# An antibody Fv against antitoxin PezA

Our target is the antitoxin PezA, from Eubacteriales: MILGERIKLLRKTLNLSQSEFGKKLGITESAVCSYENNRRIPSEQVIMAICREFNVNRPWLMDDEKNDMFLPEPIGILDELIVQYNLNDTEMEILKNYLALSITEREEFIKTLKKIF

Our starting Fv, with its heavy (H:) and light (L:) chains each numbered sequentially: VH: QVQLVQSGAEVKKPGASVKVSCRASGYDFTKYFISWVRQAPGQGLEWMGWISPKSGKTDYSQKLQGRVTMTTDTSTNTVYMELRTLQSDDTAVYYCARINLYYYYYGYSNGFGVWGQGTTVTVSS VL: DVVMTQSPLSLPVTLGQPASISCRSSQSLEDDFGNNYLNWFQQGPGQSPRRLIYKASNRDSGVPDRFSGSGSGTDFTLKISRVEAEDVGVYYCMQFFEMPFTFGGGTKVEIK

Co-folded model of the target and the binder:
Amino acid sequence: MILGERIKLLRKTLNLSQSEFGKKLGITESAVCSYENNRRIPSEQVIMAICREFNVNRPWLMDDEKNDMFLPEPIGILDELIVQYNLNDTEMEILKNYLALSITEREEFIKTLKKIF
Amino acid sequence: QVQLVQSGAEVKKPGASVKVSCRASGYDFTKYFISWVRQAPGQGLEWMGWISPKSGKTDYSQKLQGRVTMTTDTSTNTVYMELRTLQSDDTAVYYCARINLYYYYYGYSNGFGVWGQGTTVTVSS
Amino acid sequence: DVVMTQSPLSLPVTLGQPASISCRSSQSLEDDFGNNYLNWFQQGPGQSPRRLIYKASNRDSGVPDRFSGSGSGTDFTLKISRVEAEDVGVYYCMQFFEMPFTFGGGTKVEIK
């Protein structure tokens, strides 16, 4: 399933018309139709809007149907960092895993890292 | 060292088919679409279609619909373009080009930044 | 289909002088967020196309700063501030706004 088909699946899961979906995203119904039919490739701004508005798991939308469609948590600062700094998959995984550590675990990791550098 | 390396020149007769390969290296093959573009002698560029290596999904230009098939082999990171029922006006240089996806590579949100070297296909009676 | 019209078809230039190439589309290439989906390519003799400019005005990596793109909507311009011998070739605009993706007819730049 490619990006346009995933956008359509998302919209139908939300039980929204193309017009309603577009209104929530600040784009036209015609643009939604074009994205869903793979006539146009959505911009990064469109992808971000979809993920923010509907709490969509960006990996599911862009890359892997095996991920859940929706995030368990609201879209937040991590997704913005990925976009702003062009993080690759490896960099995103490192940041995600680091931030998932407890305060104590992060302190121990930094102490260990300082011994190397 | 992102590279697209294409198969060699081909000479065909009208009515035959040709299958051109495009081997990708230096990046995650499944994260980028491959598009094909051709150029007849002394003429401009014509978009032929694209394929998603991850899903195998394709979209072809209306002019070539029914005569073109694009496939992938993810074990060799290779895209194939097959053009059937060749005619003399199919004589061209055929290029593969990479289309960037937005997800991981925001700074390169537009495609056709990486091109293969081209494959000359000559159709003569 | 989006029709891309380039002018001029042939552009003889003097070394060190500026050159300007125009590209017009039959419909707007601008999305709801102000992005313009227009690329510029250079093709030397016997070579693959090389991307110079993406999204109307962004210079690709390794492209000299004498190349600049401008424009929005339906009207776009590629400028070379000081033409060098290596700039010889055919220049194409291409819309990446909607399928089928389409190219302009090309502008042949020659040193006179």

Every structure and binding outcome we discuss is a computational prediction, not a measurement.

## CDR-H3 and the light-chain loops

In step 1, we assess H:Y106->H together with L:F33->L, and the variant is predicted to bind far less strongly than the running best, our starting design. Beforehand, H:Y106 in CDR-H3 rests against the target's E44, and L:F33 in CDR-L1 covers I27, Q45 and V46. Afterwards, the model cannot place the antibody with confidence. Leucine may cover that largely hydrophobic patch less well than a flat ring, but we cannot separate the substitutions. We keep neither.

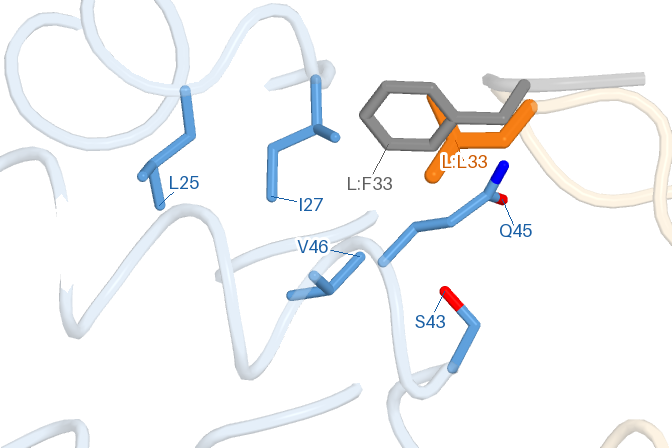
Here is L:F33->L near target I27, Q45 and V46, with the old side chain in gray, the new one in orange and target residues in blue. Only one of the repeated predictions is pictured each time, with dashes for its possible hydrogen bonds; the text goes by what most predictions agree on, which may be fewer bonds.

Step 2 pairs H:Y103->T with L:F96->W, and predicted binding roughly parallels the running best. The backbone hydrogen bond between H:Y103 and target R58 disappears, leaving the threonine just grazing E44 and R58. In CDR-L3, tryptophan sits against I41 as phenylalanine did. Elsewhere, H:F33 picks up I2 and L:M99 settles against R39. Perhaps the gains offset the loss; the running best stands.

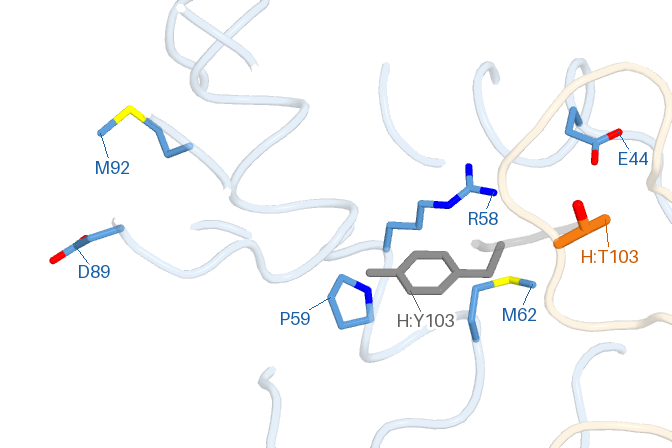
We see H:Y103->T with target E44, R58, P59 and M62.

For step 3, L:Y37->H with L:F97->I, we compute much weaker binding. L:Y37 in CDR-L1 only brushes target S43, whereas L:F97 in CDR-L3 lies against R40. An aromatic face suits arginine's flat, charged end, and isoleucine offers no such face. That could matter, but the variant has no reliable pose to inspect, and we drop both substitutions.

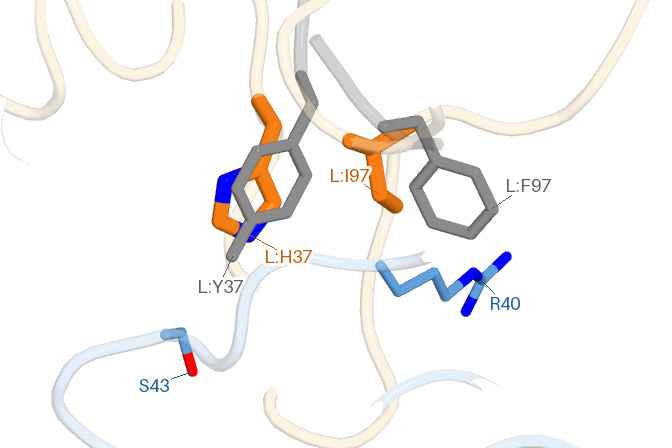
This view shows L:F97->I and L:Y37->H with target R40 and S43.

Step 4 tests L:N35->Y alone, and the variant is expected to bind less strongly than the running best. This CDR-L1 asparagine hydrogen-bonds to target Q45, amide to amide. With tyrosine, the pose becomes uncertain. I would infer that the longer, bulkier side chain cannot reproduce that close polar fit. The asparagine stays.

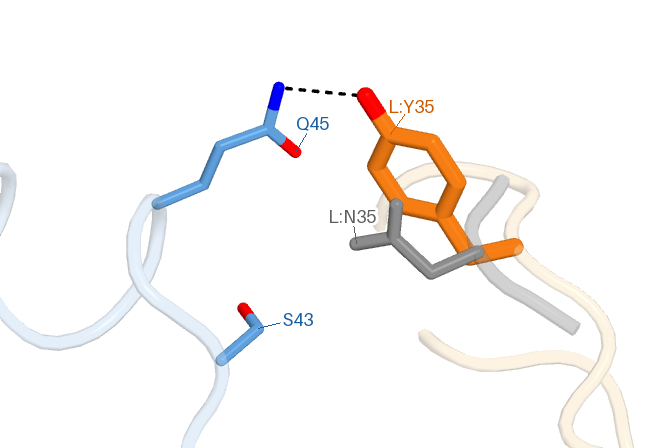
Here is L:N35->Y beside target S43 and Q45.

In step 5, the modelled binding of L:Y37->N about matches the running best. The faint touch on target S43 gives way to no lasting contact, and H:Y103 also loses its backbone bond to R58. Apparently this tyrosine contributes little. With nothing gained, we leave it in place.

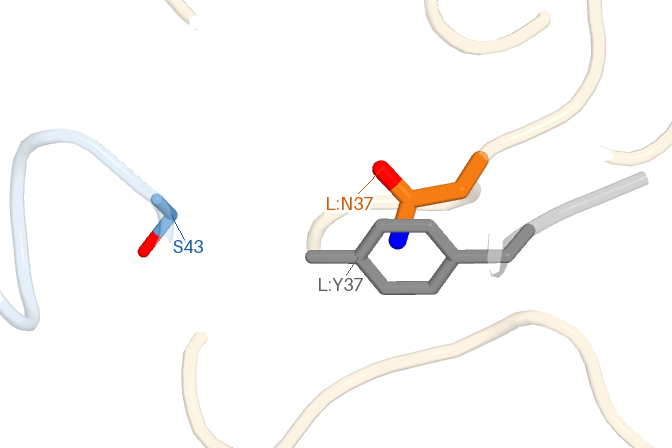
We see L:Y37->N near target S43.

## The heavy-chain loops and their neighbors

Step 6 is H:Y103->R, and the calculation gives weaker binding. The tyrosine's backbone bond is to target R58, so arginine could bring positive charge toward positive charge. Repulsion is plausible, though without a trustworthy pose it remains an inference. We discard the substitution.

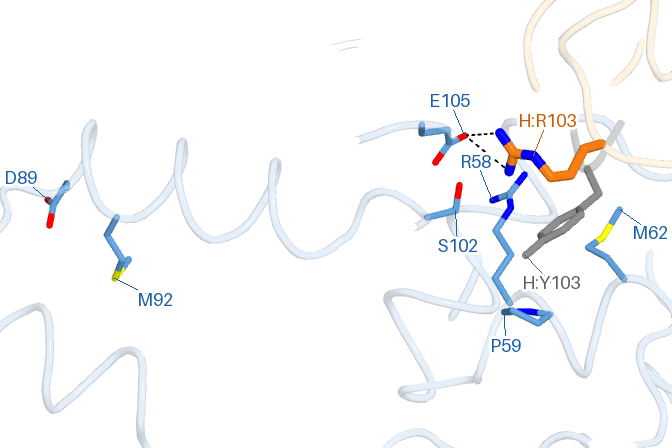
This view shows H:Y103->R with target R58, P59 and M62.

In step 7, we assess H:W50->F with H:Y104->K, and the variant is predicted to bind much less strongly than the running best. H:W50 in CDR-H2 has no stable target contact, H:Y104 only skims D63, and the variant yields no dependable pose. These contacts don't explain so large a drop. The rings might support the loops themselves, and we retain both.

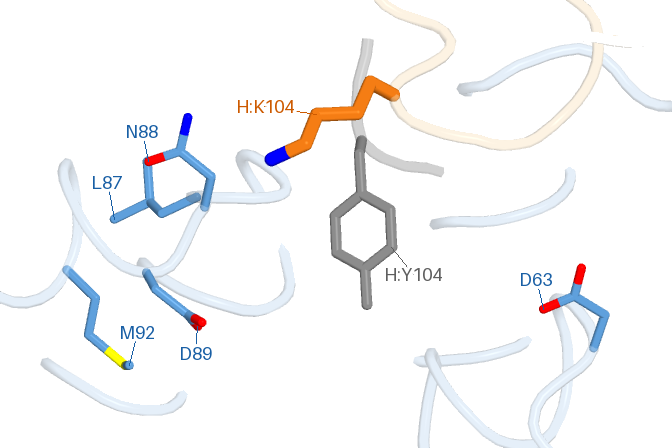
Here is H:Y104->K with target D63, L87, N88 and D89.

Step 8 combines L:D31->Q with L:F97->Y, and predicted binding falls far short of the running best. L:D31 in CDR-L1 lightly meets target S43, and L:F97 leans on R40; after the substitutions, the docking is uncertain. Notice that tyrosine keeps the ring, so a ring at L:97 is no guarantee. Its added hydroxyl or the lost aspartate charge could be responsible. Neither substitution goes forward.

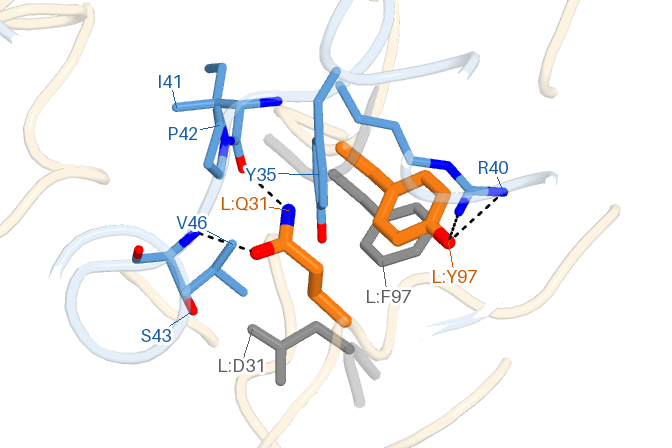
We see L:D31->Q and L:F97->Y with target R40, I41, P42 and S43.

For step 9, H:W50->Y with H:G107->H, we compute weaker binding. Neither original residue holds a steady target contact, and the variant cannot be placed reliably, so contacts offer no explanation. Glycine may allow a bend in CDR-H3 that histidine resists, or the smaller ring at H:50 may give less support. We set both aside.

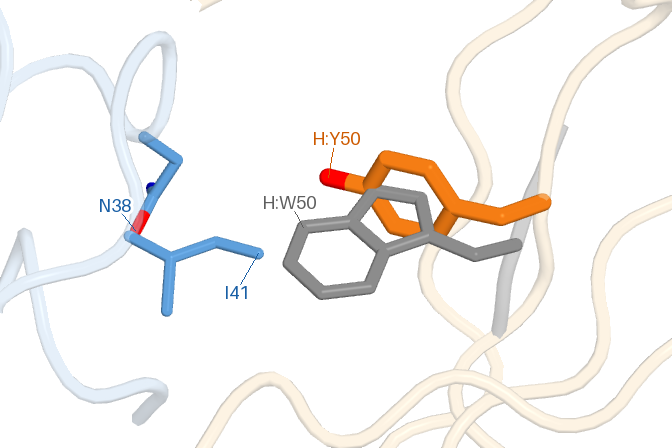
This view shows H:W50->Y with target N38 and I41.

Step 10 assesses H:Y103->D with H:Y105->T, and the variant is expected to bind more strongly than the running best. Position H:103 trades its bond to target R58 for backbone-to-backbone hydrogen bonding with P42 and E44. H:105 makes no steady contact before or after, while L:M99 gains packing on R39. Because the new bonding uses the main chain, I suspect that CDR-H3 settles differently, though we cannot credit either substitution alone. This pair becomes the running best.

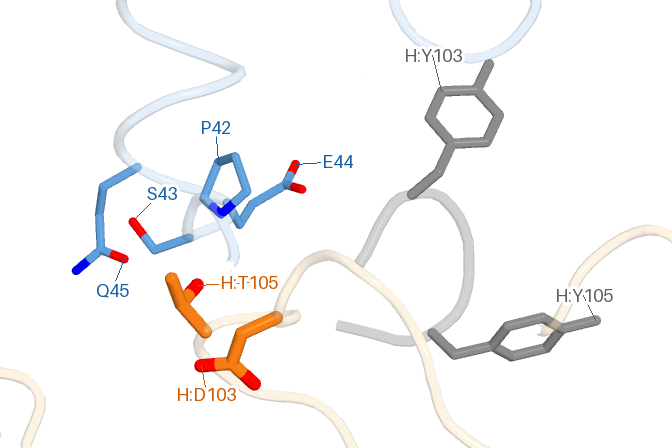
Here are H:Y103->D and H:Y105->T with target P42, S43, E44 and Q45, the old binder laid onto the new pose.

## The hydrophobic contacts of CDR-L1 and CDR-H3

In step 11, H:Y102->R with L:F33->W heavily underperforms the running best in predicted binding. H:Y102 nestles against target L3 and M62, whereas arginine only grazes M62 and D63. The tryptophan at L:33 keeps Q45 and V46 but loses I27. H:Y104 gains a contact with P59, yet each substituted site gives up hydrophobic packing, which probably explains the decline. We keep neither substitution.

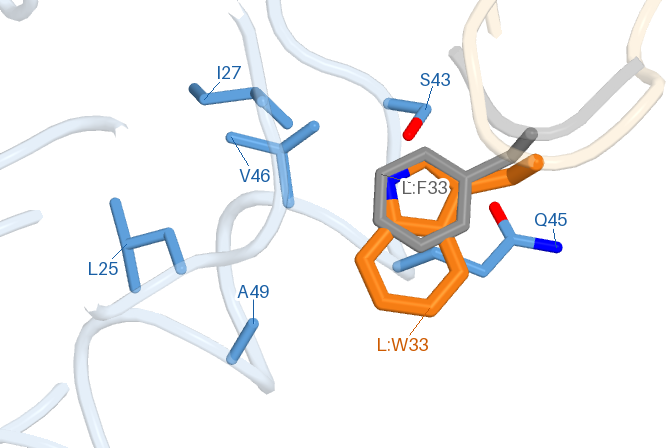
We see L:F33->W with target I27, Q45 and V46.

Step 12 is L:Y37->W, and the calculation gives tighter binding. Where tyrosine merely brushes target I41 and S43, tryptophan packs against both. Its larger ring system seems to fill a gap, which also fits step 5, where removing the loosely placed tyrosine makes little difference. We carry the tryptophan forward.

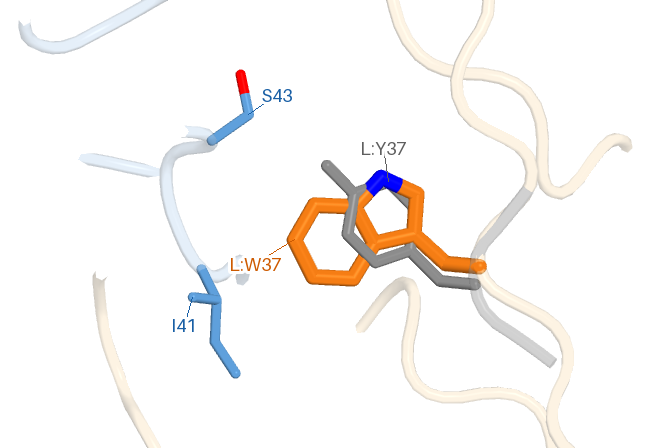
This view shows L:Y37->W with target I41 and S43.

## CDR-H2 and CDR-H3

In step 13, we assess H:S55->Y with H:Y106->D, and the variant is predicted to bind more strongly than the running best. The small CDR-H2 serine hardly reaches target I2. Tyrosine lies against M1 and I2 and hydrogen-bonds to R6, a good use of a ring with a polar tip. H:106 by now has no steady contact, as either tyrosine or aspartate. The contacts point toward H:Y55, but it is not tested alone. Both substitutions join the running best.

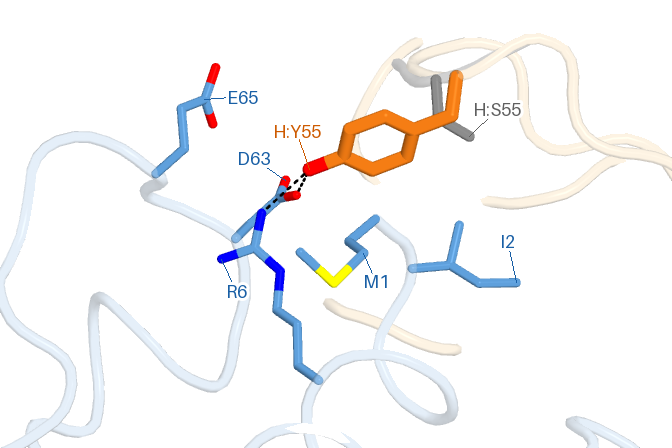
Here is H:S55->Y with target M1, I2 and R6.

Step 14 pairs H:I99->L with H:Y108->D, both in CDR-H3, and modelled binding roughly parallels the running best. Leucine just reaches target I41, where isoleucine has no steady contact, and H:108 stays out of lasting contact either way. The interface changes little, and we adopt neither.

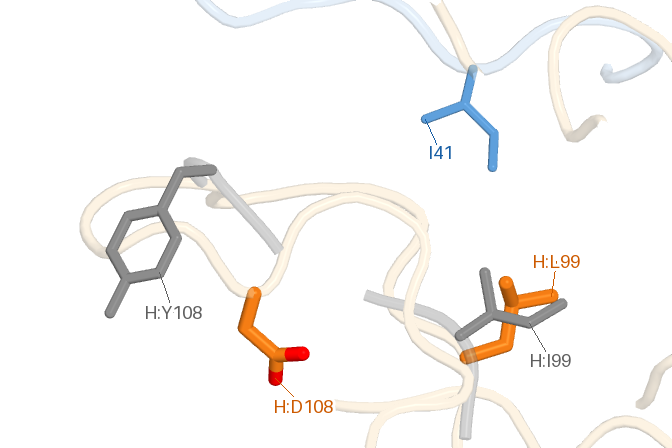
We see H:I99->L and H:Y108->D with target I41.

## The whole interface

Our best design comes from step 13 and carries H:S55->Y, H:Y103->D, H:Y105->T, H:Y106->D and L:Y37->W. It is predicted to bind far more strongly than the start, with a confidently modelled interface.

Here is its sequence: VH: QVQLVQSGAEVKKPGASVKVSCRASGYDFTKYFISWVRQAPGQGLEWMGWISPKYGKTDYSQKLQGRVTMTTDTSTNTVYMELRTLQSDDTAVYYCARINLYDYTDGYSNGFGVWGQGTTVTVSS VL: DVVMTQSPLSLPVTLGQPASISCRSSQSLEDDFGNNWLNWFQQGPGQSPRRLIYKASNRDSGVPDRFSGSGSGTDFTLKISRVEAEDVGVYYCMQFFEMPFTFGGGTKVEIK

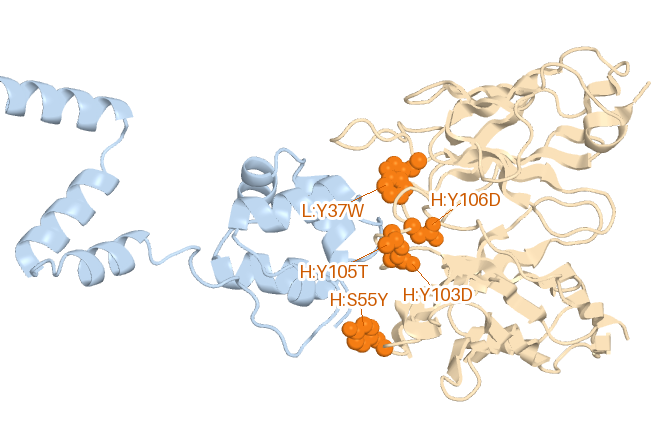
This is the whole final complex, with the target in pale blue, the binder in pale orange and the side chains that differ from the start as orange spheres.

So what does PezA want? The predictions favor aromatic cover for its hydrophobic residues: H:Y55 on M1 and I2, H:Y102 on target L3, and L:F33 on I27, Q45 and V46. Target I41 is met by L:W37, L:F96 and H:L101. Rings also lie against arginines, with L:F97 on R40 and H:Y104 on R58.

Around this packing, the model favors matched polar partners. L:N35 hydrogen-bonds to Q45 and H:Y55 to R6, while H:K57 and L:E98 form salt bridges with E5 and R40. The target's backbone takes part too, at D63 with H:K54, T28 with L:D32, and R39 with L:M99. The backbone bonding of H:D103 from step 10 is not evident in the final model, so I would not count on it.

The predictions argue against tyrosine at L:35 and arginine at H:103. They also caution against replacing L:F33, L:F97, H:W50, H:Y102 or H:Y104, although those are only changed in pairs. What they favor is preserving the rings that already fit, and offering a larger one where a side chain only just reaches a hydrophobic surface.